# A nanobody against a DUF1878 protein from Priestia koreensis

The target is a DUF1878 domain-containing protein from the bacterium Priestia koreensis, and the sequence used here may be just one domain of it. The site combines helical surface, a loop with exposed backbone and the C-terminal tail.

Target sequence: MEPLEARVRRLEYYIELALDANGVHKKPFFEMVIQHELEKEEVAAIYKLCEEVYERYVQQKKEGLVNYMPLLTHFVGMLNIKLPPHQTIQALWEQGMYTDLMKELFMLSSQVRG

Starting nanobody (VHH): QVQLVESGGGLVQAGGSLRLSCTASGRSFRILRSAWFRQAPGKERDRVSAIRVITGSTWYHDSVKGRFTISRDNAKNTVYLQMNSLKPEDTAVYYCAAIVLVLDGTPYIYEYWGQGTQVTVSS

A model of the two together, with the target as the first chain:
Amino acid sequence: MEPLEARVRRLEYYIELALDANGVHKKPFFEMVIQHELEKEEVAAIYKLCEEVYERYVQQKKEGLVNYMPLLTHFVGMLNIKLPPHQTIQALWEQGMYTDLMKELFMLSSQVRG
Amino acid sequence: QVQLVESGGGLVQAGGSLRLSCTASGRSFRILRSAWFRQAPGKERDRVSAIRVITGSTWYHDSVKGRFTISRDNAKNTVYLQMNSLKPEDTAVYYCAAIVLVLDGTPYIYEYWGQGTQVTVSS
Repeated sequence: MEPLEARVRRLEYYIELALDANGVHKKPFFEMVIQHELEKEEVAAIYKLCEEVYERYVQQKKEGLVNYMPLLTHFVGMLNIKLPPHQTIQALWEQGMYTDLMKELFMLSSQVRG
Repeated sequence: QVQLVESGGGLVQAGGSLRLSCTASGRSFRILRSAWFRQAPGKERDRVSAIRVITGSTWYHDSVKGRFTISRDNAKNTVYLQMNSLKPEDTAVYYCAAIVLVLDGTPYIYEYWGQGTQVTVSS
């Protein structure tokens, strides 16, 4: 029977090969998920947060309201603590997720680099 | 405007302990997140630990898990880093950082940094 540690090492190697083959550098948010060791449930919660903020963003645009600081405040306050907010916003934007929202948040978050 | 002031650094033997403090002062603000960073000579500044204020959830870099503990005293606007079982490789300047909502005037988010405090661990 293969030891658990040997199985894990083999799977880690297969994952490395798969990331190289798929060009993981073009998927900066997924790279952050891997690098910061986020669990599936944690990623799902991040998507839920993004969806909530995005719904408010769309509504604000329809009403002609242009101050998006409250959305950034909510996102920064609720984002999983494993992830740094500015870099996460950049990664989501570069990966094409919630792009119009993340562009706005990225510009507002330029003073928050922690 | 908000100021962060670190304290608690110093020289300690390997295996020893230190407690760093970072106190925020200013008018009309709320801290959203606090973090500790460190920078050893000739190295880049690394994120060591962080805490999300609303929930108290924490994060630790693998190199310090189990040895360091981040905590907050909300009444004092102070974040702490308890450093136990210190090693010579923990030697660095430690910086406090916070992401802060400033409410004096138009609300806006800023990132503030302290001046840094030296931690030296002798073998």

Structures and binding effects alike are a prediction model's estimates, presumably reasonable but never measured. Numbering is sequential along each chain and follows no antibody scheme.

The target's Met69, Leu72, Thr73, Val76, Gly77 and Met78 form a helical face, its loop runs from Leu79 to Pro84, and its tail from Gln111 to Gly114. Each step alters the template, meaning the best design so far, and is compared with it. Substitutions are always in the nanobody, and the template changes only where stated.

## CDR3 and CDR2 at the helix and loop

The first step is L101V+Y110D, in CDR3. Leu101 only grazes the target's Thr73, and Tyr110 lightly touches its Gln111 and Val112. The pair outperforms the starting design in silico and becomes the template. Val101 remains at the fringe of Thr73, while Asp110 packs against Val112, and the binder's Thr55 gains contact with the target's Met78. Smaller side chains may let CDR3 settle closer, though neither substitution can be credited alone.

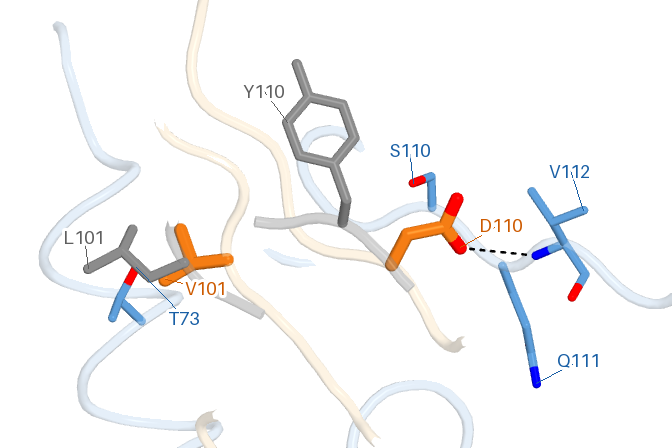
Y110D and L101V beside the target's Thr73, Gln111 and Val112, with old side chains in gray, new ones in orange and target residues in blue. Only one of the repeated predictions is pictured each time, with dashes for its possible hydrogen bonds; some don't hold up in repeat predictions, and the text doesn't count them.

R52Q changes a CDR2 arginine that lies against the target's Met78 and Ile81 and hydrogen-bonds to the Met78 backbone. The variant is predicted to bind more tightly, and Gln52 is carried forward. It bonds to the backbone of Gly77, Met78 and Leu79 and packs against Gly77, Met78 and Ile81; the binder's Ile54 also meets Gly77. A shorter, neutral amide, able both to donate and to accept hydrogen bonds, probably suits the backbone exposed at the helix end.

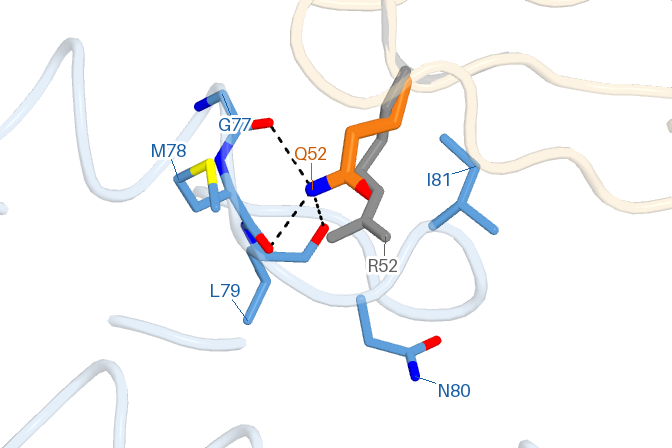
R52Q next to the target segment from Gly77 to Ile81.

T55L+V101Y enlarges Thr55, which rests on the target's Met78, and Val101, at the edge of its Thr73. Predicted binding is weaker. Leu55 keeps the Met78 contact, and Tyr101 packs against both Met69 and Thr73. The added contact does not explain the decline, which could come from either substitution.

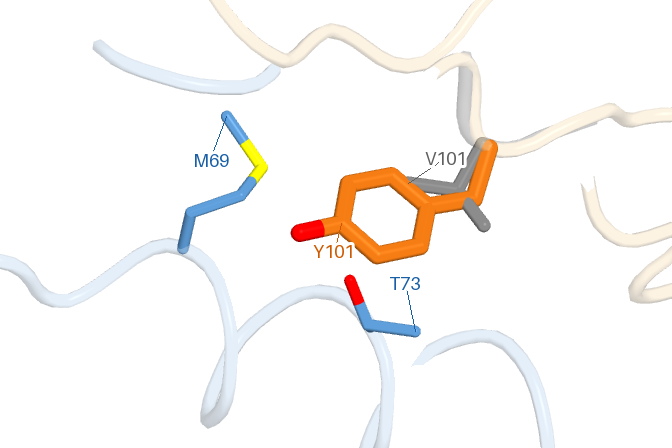
V101Y with the target's Met69 and Thr73.

## CDR1 and its neighbors on the helical face

Leu32 of CDR1 sits on the target's Thr73 and Val76. With L32F, the design underperforms the template by a wide margin in silico. The ring touches Thr73 and Gly77 but leaves Val76, and the binder's Ile109 slips off Thr73. A rigid aromatic group seems a poor fit for the space that leucine fills.

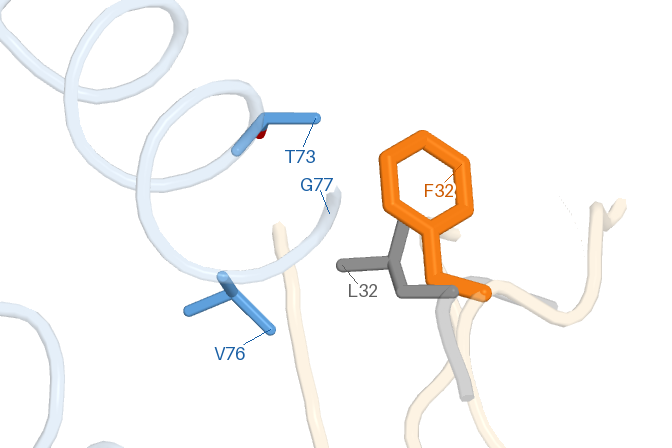
L32F against the target's Thr73, Val76 and Gly77.

I54N puts an amide in place of the CDR2 isoleucine that covers the target's Gly77. Predicted binding is essentially unchanged. Asn54 only brushes Gly77 and Met78, so hydrophobic packing here appears dispensable. The template retains Ile54.

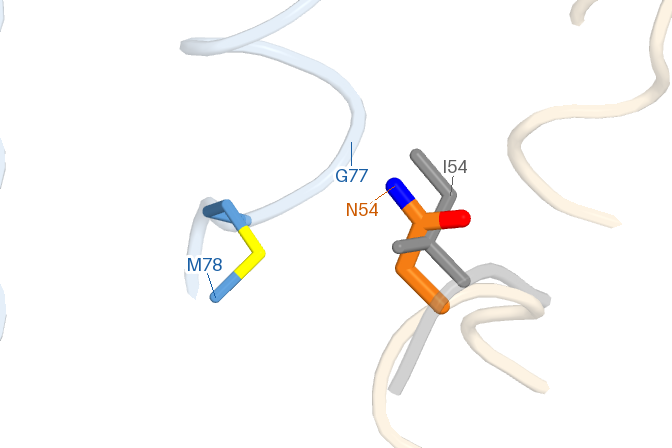
I54N near the target's Gly77 and Met78.

L32V shortens the leucine spanning the target's Thr73 and Val76, and the variant is predicted to bind more weakly. Val32 reaches Val76 alone, while the binder's Ile109 again loses Thr73. Valine is probably too short to bridge the two helix turns.

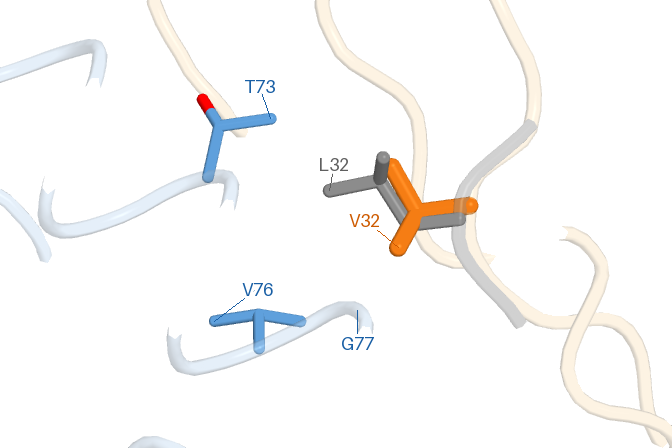
L32V with the target's Thr73, Val76 and Gly77.

## Contacts with the tail, loop and helix

In the template, Tyr108 of CDR3 hydrogen-bonds to the target's Arg113. Y108N performs about equally in silico and is not adopted. Asn108 bonds to the target's Gln111 instead, suggesting that one polar contact with the tail can stand in for another and that the ring is not required.

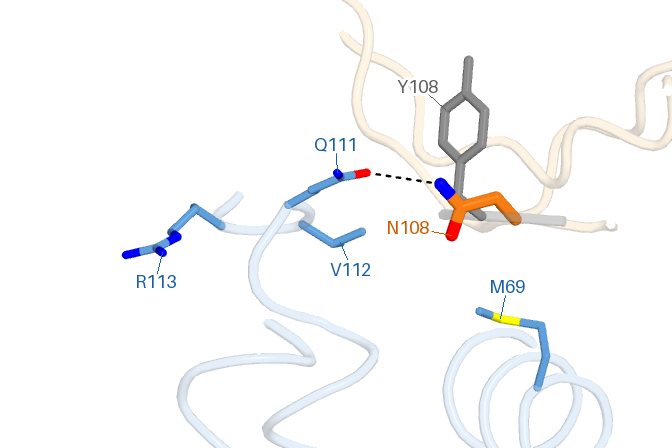
Y108N among the target's Met69, Gln111, Val112 and Arg113.

R33L+Y108D replaces that same tyrosine, the partner of the target's Arg113, along with Arg33 of CDR1. This arginine bonds to the backbone of the target's Leu79 and Leu83 and lies against Ile81 and Pro85. The model predicts much weaker binding. Leu33 keeps only Ile81, and Asp108 skims Met69 and Gln111. Leucine's side chain cannot donate hydrogen bonds to the loop's carbonyls, which makes it the likelier cause, although the aspartate may contribute.

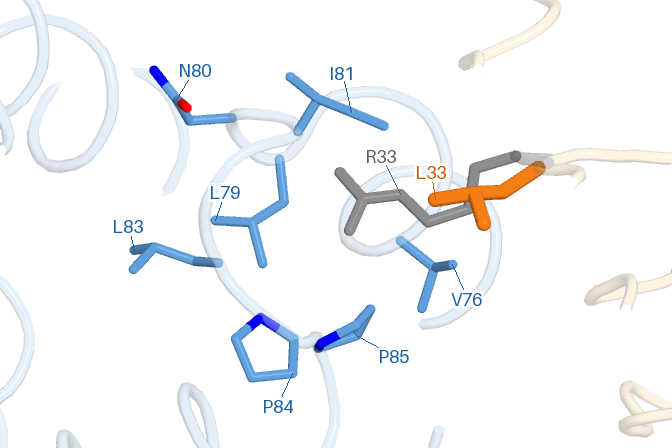
R33L beside the target's loop, including Leu79, Ile81, Leu83 and Pro85.

L32P+Y108W exchanges the leucine on the target's Thr73 and Val76 and the tyrosine bonded to its Arg113. This combination severely underperforms in silico. The model cannot place the nanobody reliably, so no new contacts can be described. Proline may distort CDR1, or tryptophan may crowd the tail.

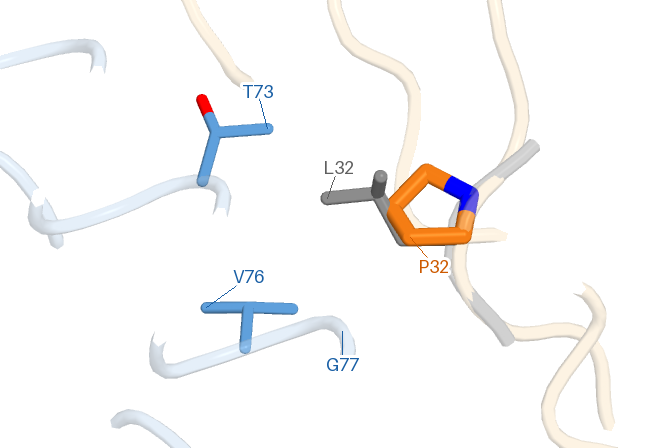
L32P and the target's Thr73, Val76 and Gly77.

In L32I+S57D, the leucine on the target's Thr73 and Val76 becomes its isomer, and a CDR2 serine barely reaching the target's Ile81 becomes acidic. Weaker binding is predicted. Asp57 packs against Ile81, and Ile32, like valine before it, holds only Val76. Branching next to the backbone may be the wrong shape at position 32, but a charge beside hydrophobic Ile81 could also be costly.

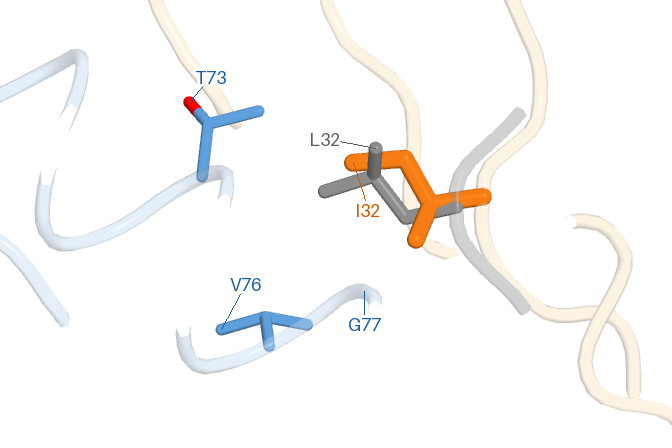
L32I facing the target's Thr73, Val76 and Gly77.

R30K keeps the positive charge of a CDR1 residue that just grazes the target's Thr73. The computed result matches the template, which keeps Arg30. Lys30 has no persistent target contact, consistent with a peripheral position.

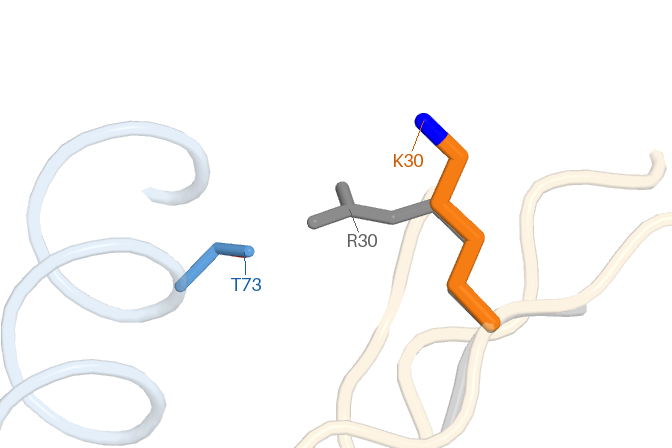
R30K near the target's Thr73.

## CDR3 and CDR2 between helix and tail

Asp110 lies against the target's Arg113 in the current template. The D110P variant underperforms in silico. Pro110 scarcely reaches Arg113, and the binder's Asp62 comes near the like-charged Glu37 of the target. Losing an acid beside arginine may matter, as may proline's constraint on the backbone.

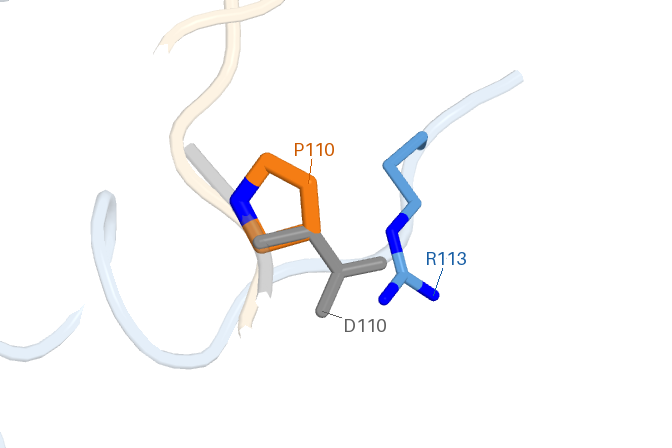
D110P beside the target's Arg113.

A50S+Y108P alters Ala50 of CDR2, which touches the target's Ile81, and Tyr108, which bonds to its Arg113. The pair is predicted to bind more weakly. Ser50 still meets Ile81, Pro108 packs against Met69, and the binder's framework Arg47 trades its backbone bond with Ile81 for one with Gly114. Either a hydroxyl against hydrophobic surface or a stiffened CDR3 could be responsible.

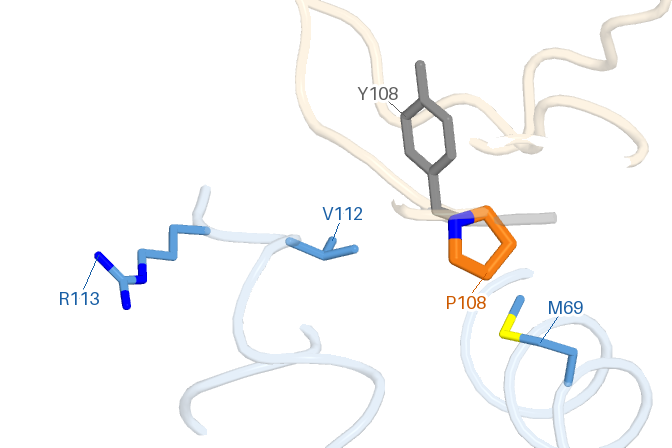
Y108P with the target's Met69, Val112 and Arg113.

I109A trims the CDR3 side chain that nestles among the target's Met69, Leu72 and Thr73. Predicted binding falls sharply. Ala109 makes only glancing contact with Met69 and Val112, and a methyl group presumably leaves this largely hydrophobic patch unfilled.

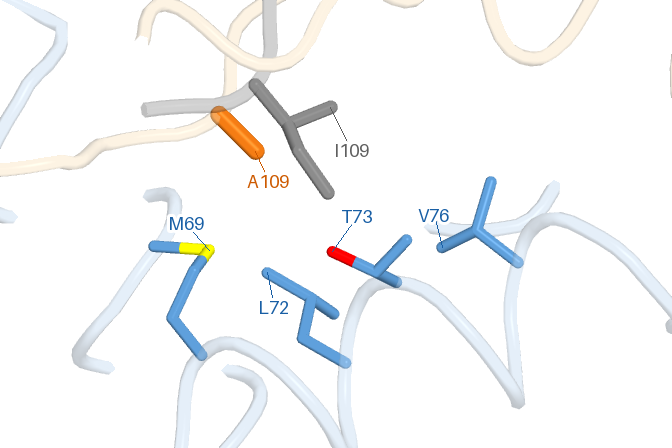
I109A at the target's Met69, Leu72, Thr73 and Val76.

V101G removes a side chain that only lightly touches the target's Thr73. In silico, it greatly underperforms the template. Gly101 makes no lasting contact, but so small a loss hardly accounts for the result. Valine may support the shape of CDR3, which glycine would loosen.

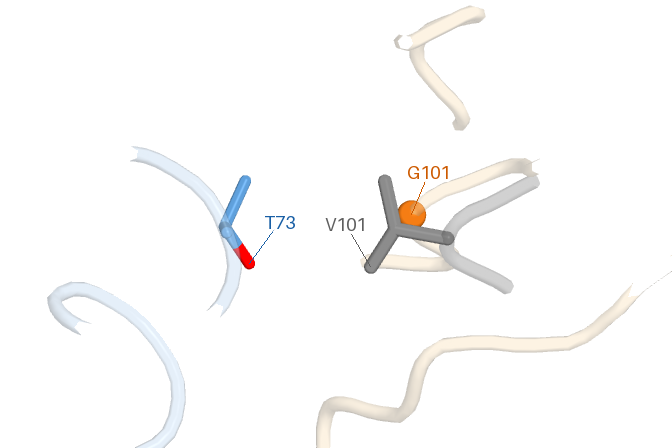
V101G near the target's Thr73.

T55G+Y108E changes the threonine on the target's Met78 and the tyrosine bonded to its Arg113. The design is expected to bind more weakly. Gly55 leaves the target, and the binder's Gln52 stops packing on Gly77 and Met78. Glu108 merely brushes Met69 and forms no salt bridge with Arg113. Both positions lose their partners, and the cost cannot be divided between them.

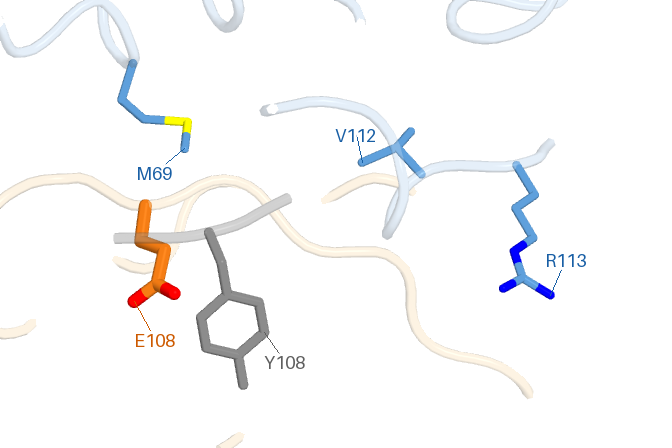
Y108E with the target's Met69, Val112 and Arg113.

I109N places a polar side chain of similar length where isoleucine meets the target's Met69, Leu72 and Thr73. Much weaker binding is predicted. Asn109 still packs against Met69 and Leu72 and even hydrogen-bonds to Thr73. That bond probably fails to repay the cost of stripping water from an amide in nonpolar surroundings.

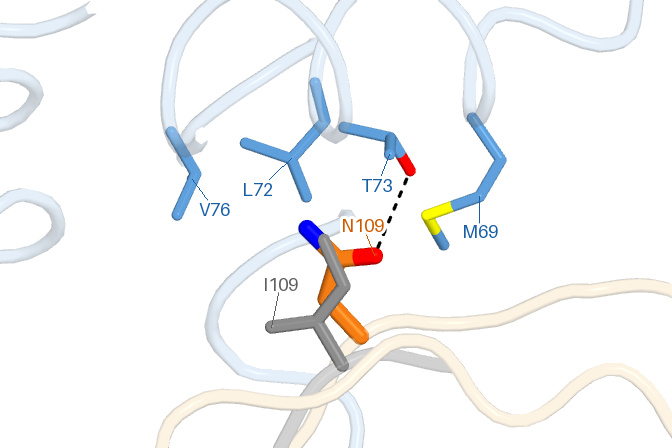
I109N among the target's Met69, Leu72, Thr73 and Val76.

I51L+I109M swaps a CDR2 isoleucine that hardly touches the target's Ile81 and the CDR3 isoleucine on its Met69, Leu72 and Thr73. The pair outperforms the template in silico and is adopted. Leu51 stays marginal, while Met109 keeps Met69 and Leu72, gives up Thr73 and reaches Val76 and Val112. A long, flexible, nonpolar side chain plausibly spans helix and tail better, though Leu51 may share the credit. The binder's Gln52 shifts a backbone bond from the target's Met78 to Val76, a move also seen in neutral and weaker variants and so unlikely to explain the gain.

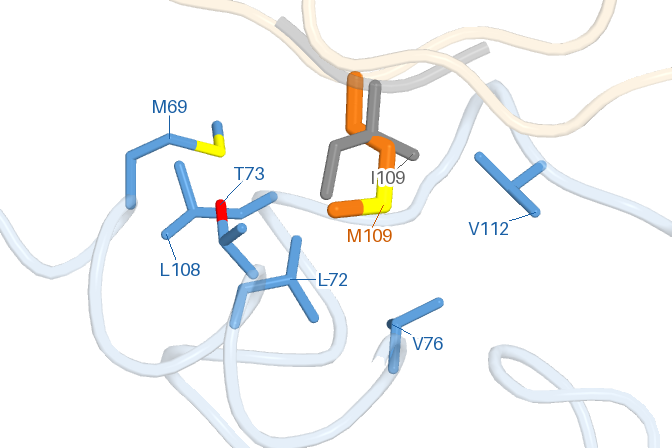
I109M with the target's Met69, Leu72, Thr73, Val76, Leu108 and Val112.

## The assembled interface

The best design carries I51L+R52Q+L101V+I109M+Y110D. It far outperforms the starting nanobody in silico, and its interface is predicted with confidence.

Final sequence: QVQLVESGGGLVQAGGSLRLSCTASGRSFRILRSAWFRQAPGKERDRVSALQVITGSTWYHDSVKGRFTISRDNAKNTVYLQMNSLKPEDTAVYYCAAIVVVLDGTPYMDEYWGQGTQVTVSS

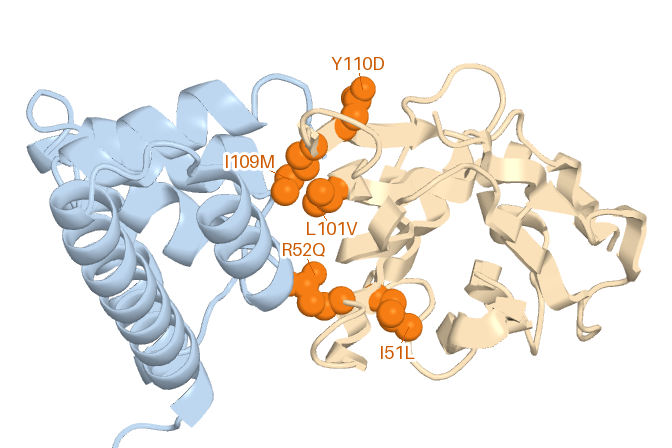
The final complex, with the target in pale blue, the binder in pale orange and side chains that differ from the start as orange spheres.

## What the target asks of a binder

On the helical face, the predictions favor well-fitted nonpolar side chains. Binder position 109 needs a sizeable one, isoleucine or methionine, against the target's Met69 and Leu72. Leucine is the preferred residue at 32, bridging the target's Thr73 and Val76, and valine serves at 101 despite its slight contact.

At the helix end and loop, the predictions favor hydrogen bonds to the target's backbone, supplied by Gln52 and probably Arg33. The binder's Ala50 and Trp59 cover the target's Ile81, and its Arg47 bonds to that residue's backbone. At the tail, the binder's Ile99 packs on Val112, and its Glu111 bonds to the backbone of Arg113 and Gly114. Apart from Ala50, these supporting residues are never varied, so their importance rests on the modelled structure.

Binder positions 30, 54 and 108 each tolerate the polar replacement tried alone. The predictions argue against a small or polar residue at 109, phenylalanine or valine at 32, glycine at 101 and proline at 110, and less certainly against removing Arg33. An added contact or hydrogen bond is not enough by itself: the favored side chains match the shape and polarity of the surface they meet.